A helical minibinder against a Brevibacillus GIY-YIG protein

The starting design is a minibinder of 93 residues that rests three of its helices against a GIY-YIG domain-containing protein from Brevibacillus. Every structure and every effect on binding described here is computed, not measured.

Target sequence: MKNCRRSISEDAIPSHKSHFVYILVCRDESLYTGYTTELARRLRAHNEGKGAKYTRGRGPVELLYWEEGEDRSWGLKREEAIKRLTRRQKEELIGGVPCE

Starting design: SEEDRELVRRLAREYAEEFRGYVSGRNPSPRILFLLMLRWLGKAARDLRREGISREIIRAVLRALIEDFLRRNPGVYERYGDRLYEFLRRFVQ

Here is the predicted structure of the unmutated complex.
């Protein structure tokens, strides 16, 4: 008997402490890339107007993508790498299609 | 096969219903709705791969999801329809 529960909200936001790099979209449709050790808490802060200065006043936000990695060094390097992607390349990352 | 087509319809319906439930009450702009659909397609593909569903069936499920989504969202279809099908075409298993 198969449990067919398919919920994006159930899988979207890990609550454990780790190293996360993420992409979110703001109300003005801009994309924001960030690094955090507590993704769920950070997303809540963005939506409460206590996040990065860039996202303040641009809420509510939606989480589009996240990765979990090994340590802070990975997280900072990966954050910079994702920030350098074009808008189209970020969209391909969000959907899981490799960039050409 | 007919069994594969029925599986595709069932899976696509389940993901489509869950997506509609998620966006219900959020009232996202067409751009944000498009981005959420991209996230959802990626999530569905990863879930189905973990369940051992074949690459061919996964692609068919994603196509059905896109078709249902665009049919229900003509404002998104006009601006982003070609981009969703382009994304699907580039989806490498």
């Amino acid at each position: 008997m198969k449990n067919c529960r398919r919920s994006i909200s159930e899988d979207a936001i890990p609550s454990h402490k780790s190293h996360f790099v993420y992409i979110l979209v703001c109300r003005d449709e801009s994309l924001y890339t960030g690094y955090t050790t507590e993704l769920a808490r950070r997303l809540r802060a963005h939506n409460e107007g206590k996040g990065a200065k860039y996202t303040r006043g641009r809420g509510p936000v939606e989480l589009l993508y996240w990765e979990e990695g090994e340590d802070r060094s990975w997280g900072l390097k990966r954050e910079e790498a994702i920030k350098r992607l074009t808008r189209r390349q970020k969209e391909e990352l969000i959907g899981g299609v490799p960039c050409e | 096969s007919e069994e594969d087509r029925e599986l595709v319809r069932r899976l696509a319906r389940e993901y489509a219903e869950e997506f509609r439930g998620y966006v219900s009450g959020r009232n996202p702009s067409p751009r944000i709705l498009f981005l959420l659909m991209l996230r959802w397609l990626g999530k569905a593909a990863r879930d189905l791969r973990r369940e051992g569903i074949s690459r061919e069936i996964i692609r068919a499920v994603l196509r059905a999801l896109i078709e249902d989504f665009l049919r229900r969202n003509p404002g998104v279809y006009e601006r982003y329809g070609d981009r969703l099908y382009e994304f699907l075409r580039r989806f490498v298993q």

Helix 2 occupies the middle of the interface. Its I32 and L35 lie against target strand residue V25, R39 hydrogen-bonds to the backbone of target L63, and R31 and L38 meet E91 on a target helix. Helix 1 follows the target loop from R6 to I8 and reaches target E62 through Y22 and R26. Helix 4 forms salt bridges with target R88, E91 and E92 and sets F87 against target G95 and V97. Each mutant is made from, and compared with, the best design so far, called the incumbent. All substitutions are in the binder.

The first mutant combines R31I and W40F, and it ranks far worse. In the incumbent, R31 lies against target E29 and R87 and pairs with target E91, while W40, further along helix 2, covers target I8. Isoleucine cannot form the salt bridge, and phenylalanine offers a smaller ring. The mutant has no reliable pose, so neither loss can be singled out.

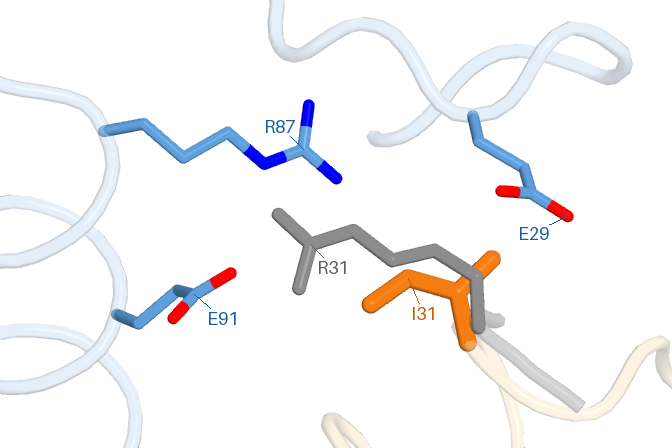
R31I, with the old side chain in gray, the new one in orange, and target E29, R87 and E91 in blue. In every panel, a dashed line is a polar contact in that particular model; only those that persist from model to model count as bonds in the text.

With E14W and S29Y, computed binding goes down sharply. E14 on helix 1 normally rests against target R6, and S29, in the loop before helix 2, hydrogen-bonds to target E29. Large aromatic rings may fit poorly at these polar sites, although the modelled complex is too uncertain to show it.

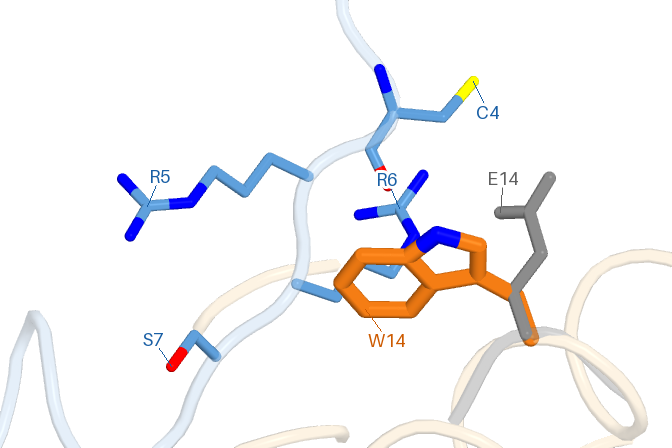
E14W beside target R5, R6 and S7, with the mutant laid onto the incumbent's pose.

L48V with R83N leaves predicted affinity about the same. L48 on helix 2 only grazes target R6, and valine makes no lasting contact. On helix 4, asparagine gives up the salt bridge to target E91 but also removes a positive charge near target R88, effects that may cancel. The pose shifts and some packing on the target's R6 to I8 loop is lost. The incumbent stays.

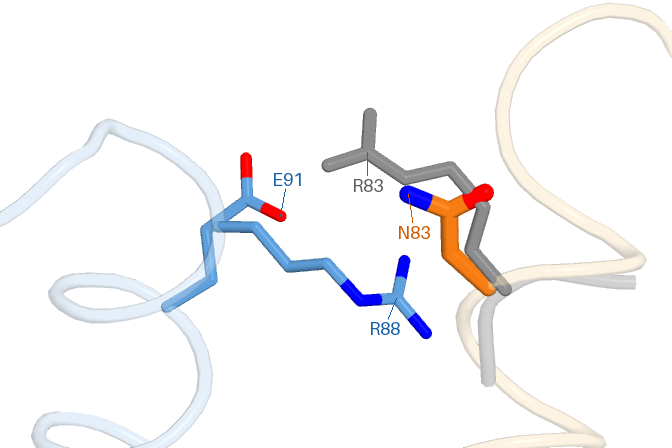
R83N with target R88 and E91.

Predicted affinity decreases greatly for E14L with F34R. Leucine removes an acidic group next to target R6, while arginine replaces a helix 2 ring that only brushes target E91. An arginine near a glutamate looks attractive, yet no dependable pose results. The phenylalanine may help support the binder's own fold, or the loss at position 14 may dominate.

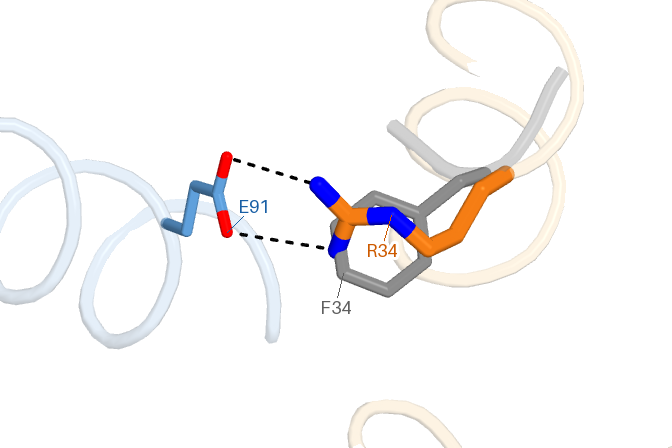
F34R next to target E91.

The mutant bearing I32L and D47E, both on helix 2, ranks much worse. I32 fits against target V25, R27 and E29, and leucine, though equal in size, branches differently. D47 sits near the like charge of target D11, which a longer glutamate could approach more closely. Either could matter, but without a trustworthy pose the contacts do not explain so large an effect.

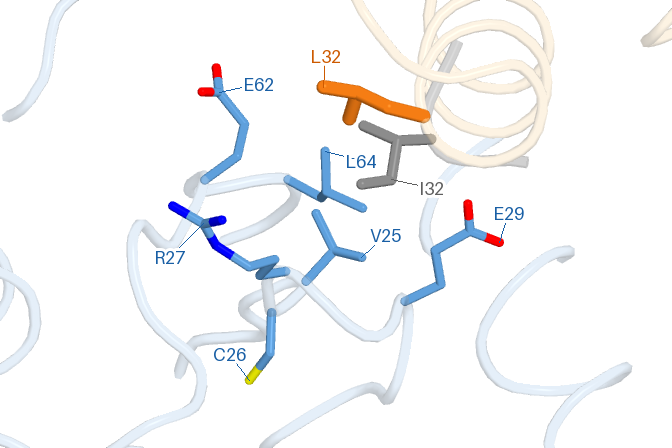
I32L among target V25, R27, E29 and E62.

R31N and L36R together send computed binding far down, and the binder's placement becomes uncertain. Asparagine lacks the reach and charge that R31 brings to target E29 and E91. L36 makes only glancing contact with target E62 and L64, but an arginine there may bring charge into a partly buried stretch of helix 2.

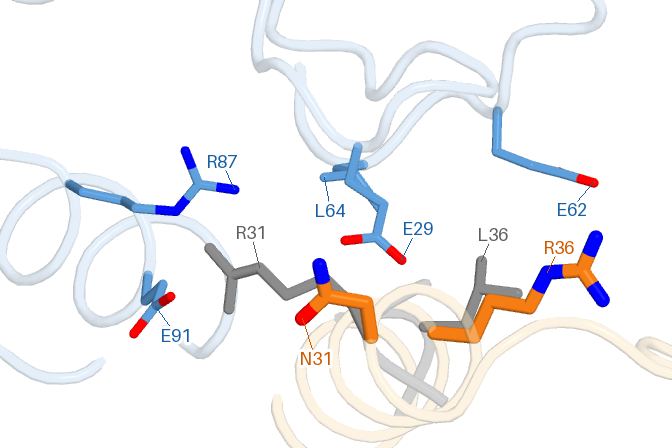
R31N and L36R, laid onto the incumbent's pose, with target E29, E62, L64, R87 and E91.

For R26I with F87D, predicted affinity decreases steeply. Isoleucine cannot keep the salt bridge from helix 1 to target E62. On helix 4, aspartate puts a charge where a ring had covered target G95 and V97, close to the acidic target E91 and E92. Both are plausible costs, though no credible complex is available to separate them.

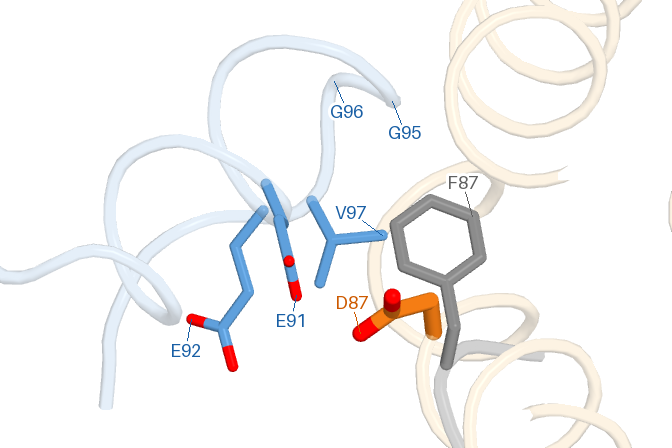
F87D near target E92, G95 and V97, shown on the incumbent's pose.

L36A paired with W40I ranks far worse. Both substitutions shrink hydrophobic side chains on helix 2, one at the margin of target E62 and L64, the other against target I8. Trimming adjacent turns together may leave this face underpacked, but the new contacts cannot be assigned with confidence.

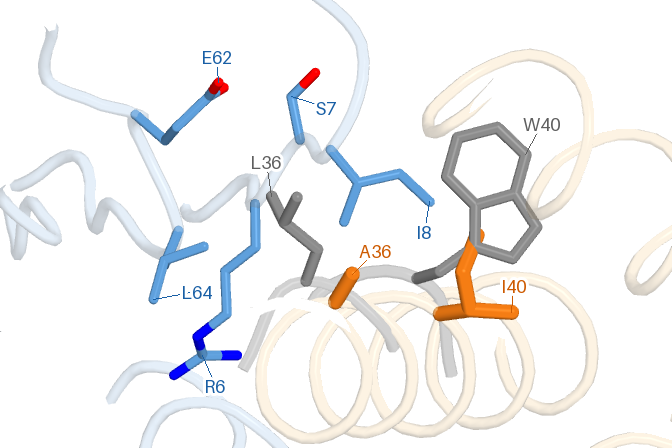
W40I and L36A with target I8, E62 and L64.

With K43I and F91L, computed binding goes up. K43 on helix 2 had formed a salt bridge with target D11, whereas isoleucine lightly touches target S7 and I8. On helix 4, F91 had no consistent contact, and leucine now packs against target V97. The unfavorable approach of binder D47 to target D11 also disappears. Added nonpolar packing and less repulsion may outweigh the lost ion pair, though the credit cannot be divided. Both substitutions pass into the new incumbent.

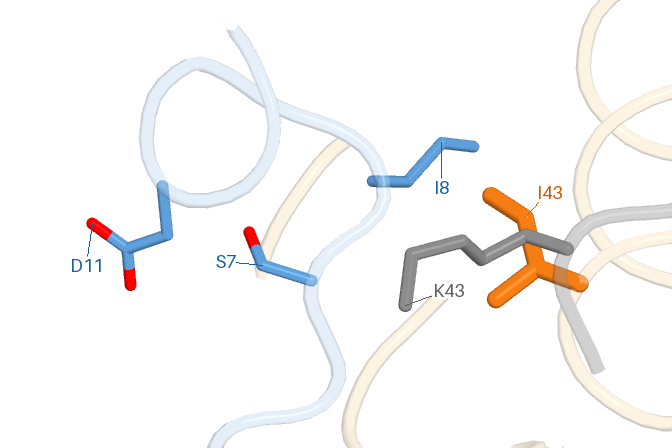
K43I beside target S7, I8 and D11.

Adding L38E and R90Y decreases predicted affinity by a wide margin and leaves the pose unresolved. L38 rests on target E91, so a glutamate there would face a like charge. In the incumbent, R90 pairs with target E92, lies against target V97 and hydrogen-bonds to the backbone of target P98. A neutral tyrosine is unlikely to fill all those roles.

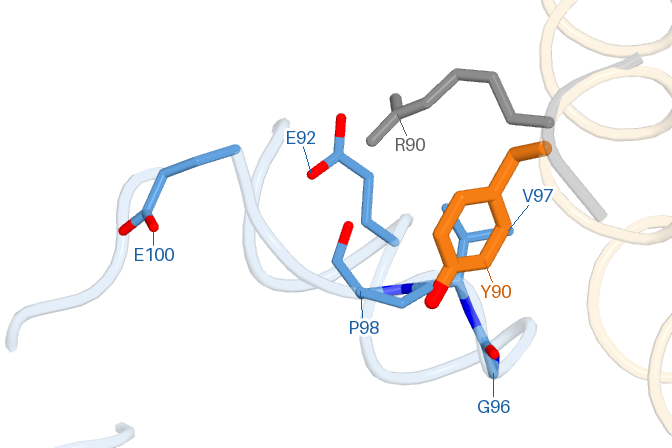
R90Y with target E92, V97 and P98, the mutant overlaid on the incumbent's pose.

The combination of L36M and L38P ranks much worse. In the incumbent these leucines pack against target E62 and E91, respectively. Methionine is a mild replacement, whereas proline removes a backbone hydrogen bond and tends to bend a helix. Distortion of helix 2 is a reasonable guess, with no reliable pose to confirm it.

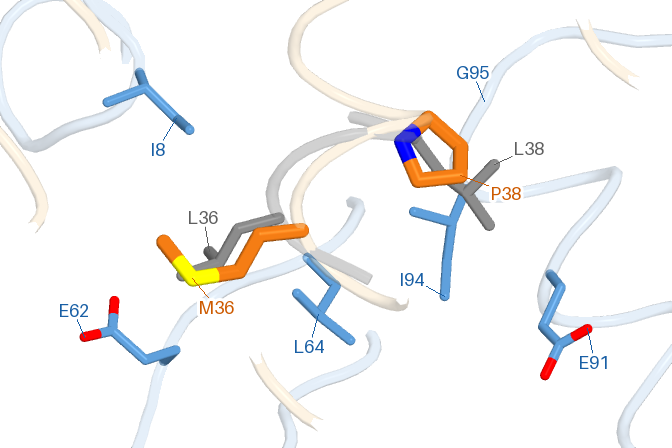
L36M and L38P on the incumbent's pose, with target E62, L64, E91 and I94.

Computed binding goes down heavily with L35F and L36F. L35 sits where target strand residues V25 and L64 meet target E91, and L36 lies beside it on target E62. Neighboring rigid rings may be too bulky to let helix 2 settle there, and no well-defined complex emerges.

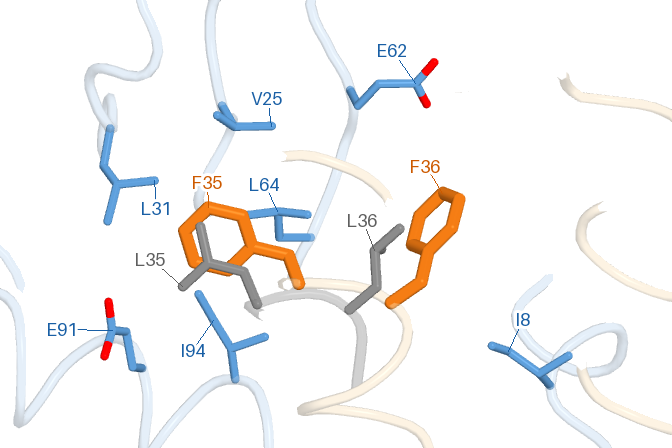
L35F and L36F facing target V25, E62, L64 and E91.

Y22G with L35R produces a large decrease in predicted affinity. Glycine removes the helix 1 ring that lies along target I8 and S9 and hydrogen-bonds to target E62, and it may also loosen the helix. Arginine brings a charge to the nonpolar surface of target V25 and L64. The mutant cannot be placed with confidence, and either substitution could be responsible.

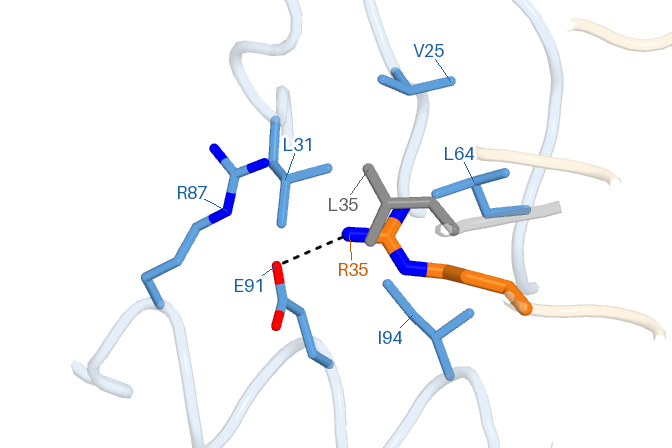
L35R among target V25, L31, L64, E91 and I94.

A mutant carrying R20A and L35F ranks far worse. Position 20 on helix 1 has no regular contact with the target before or after, so suspicion falls on position 35, although an effect of R20A on the fold is not excluded. Phenylalanine keeps target L64 but exchanges target V25 and E91 for target L31 and I94. The site appears to favor the shape of leucine, so hydrophobic character alone is probably not enough.

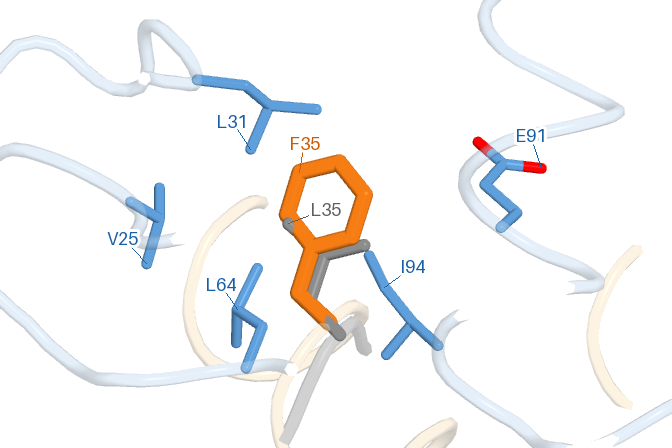
L35F with target V25, L31, L64, E91 and I94.

When I32Y accompanies E51Q, computed binding goes down sharply. Position 51 on helix 2 has no lasting target contact in either this mutant or the incumbent. Tyrosine at 32 keeps target V25 and gains a hydrogen bond to target E62, which also pairs with binder R39. However, it leaves target E29, and binder L35 comes away from target V25. The new polar contacts apparently fail to repay the disturbed packing.

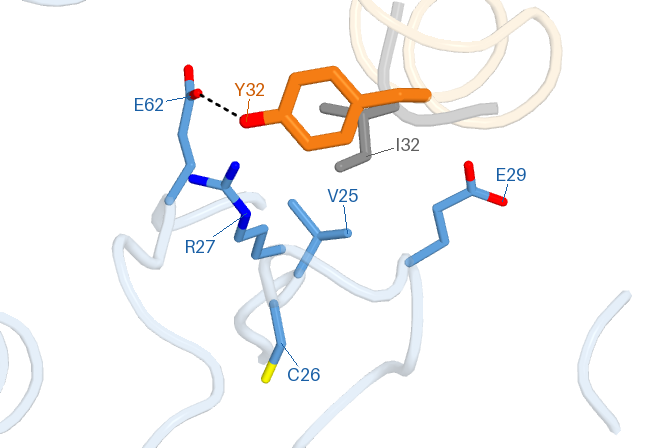
I32Y beside target V25, R27, E29 and E62.

Predicted affinity increases with W40A and F87M. Tryptophan had covered target S7 and I8, and the small alanine still reaches I8. Binder Y15 replaces Y22 on target I8, and binder E18 gains hydrogen bonds to the side chain and backbone of target S9. Methionine keeps the contacts of F87 with target G95 and V97 and adds target E92. Less bulk at 40 may let the target loop settle against helix 1, and a flexible chain at 87 may follow the target helix better. Neither is tested alone, and both enter the incumbent.

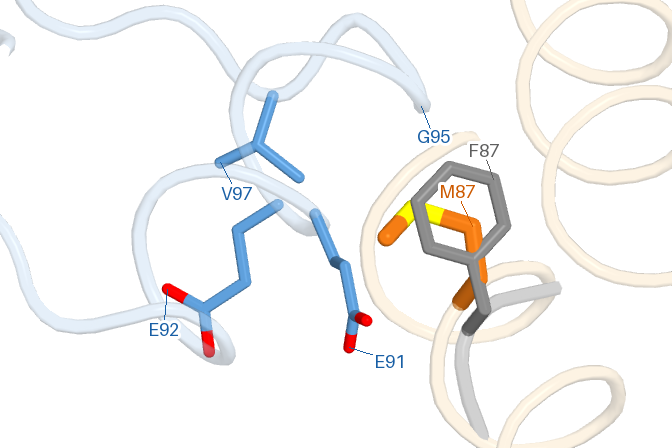
F87M with target E91, E92, G95 and V97.

F19H together with I43F ranks worse. F19 on helix 1 only skims target S9, and histidine loses even that. I43 by now packs against target I8, E10 and D11, whereas phenylalanine scarcely reaches I8. Binder E18 also loses its hydrogen bonds to the backbone of target I8 and S9, and Y22 leaves target E10, suggesting that the loop is less well seated.

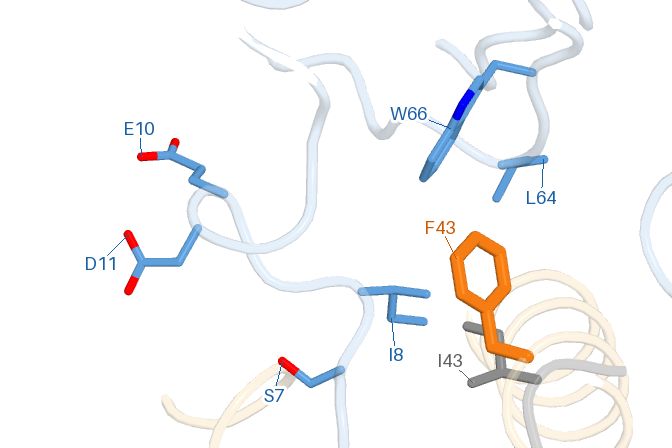
I43F near target I8, E10 and D11.

With E18D and R31K, computed binding is essentially unchanged. Aspartate preserves the hydrogen bonds to target S7, I8 and S9 and adds one from its own backbone to S9. Lysine stays against target E29 and near the like charge of target R87, but lacks the salt bridge to target E91. That bridge may be dispensable, or offset by gains that include binder F34 packing on target E91. The incumbent is retained.

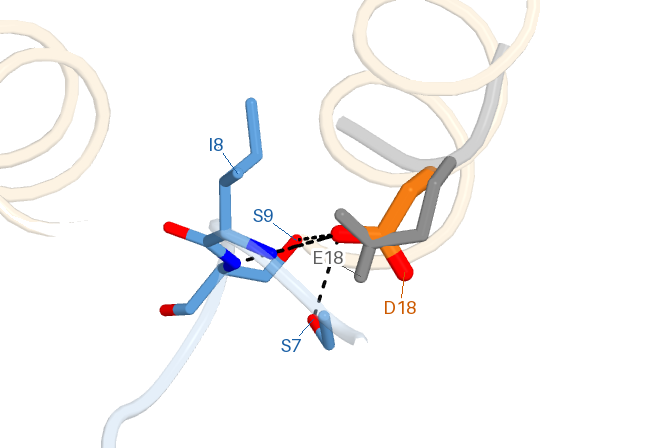
E18D alongside target S7, I8 and S9.

The best design overall carries W40A, K43I, F87M and F91L. It ranks far better than the start, and its interface is predicted with confidence.

Final design: SEEDRELVRRLAREYAEEFRGYVSGRNPSPRILFLLMLRALGIAARDLRREGISREIIRAVLRALIEDFLRRNPGVYERYGDRLYEMLRRLVQ

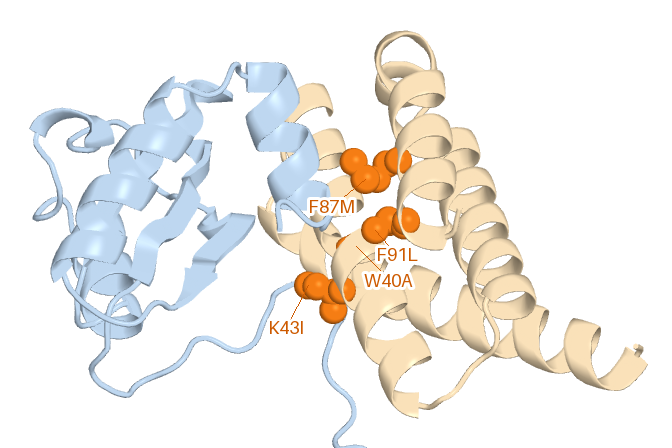
The final complex, with the target in pale blue, the binder in pale orange and the side chains that differ from the start as orange spheres.

The predictions favor a binder whose central helix presents closely fitted aliphatic side chains to target V25, E62, L64 and E91, with isoleucine at 32 and leucine at 35, 36 and 38. The evidence is clearest at 32 and 35, where aromatic replacements fare badly even when the accompanying substitution lies off the interface. Near target I8, the preferred arrangement is alanine at 40 and isoleucine at 43, with an acidic residue at 18 hydrogen-bonding to the target loop. Near target G95 and V97, it is nonpolar methionine at 87 and leucine at 91.

Around this packing, the favored design meets the target's acidic residues with polar partners: Y22, R26 and R39 at target E62, R46 at target D11, R90 at target E92, and a long basic side chain at 31 beside target E29. The salt bridge from position 83 appears more negotiable. Because the substitutions come in pairs, individual cautions remain inferences, but the predictions argue against rings at 32, 35 and 43, charges at 35, 36, 38 and 87, hydrophobic replacements for E14, and proline within helix 2.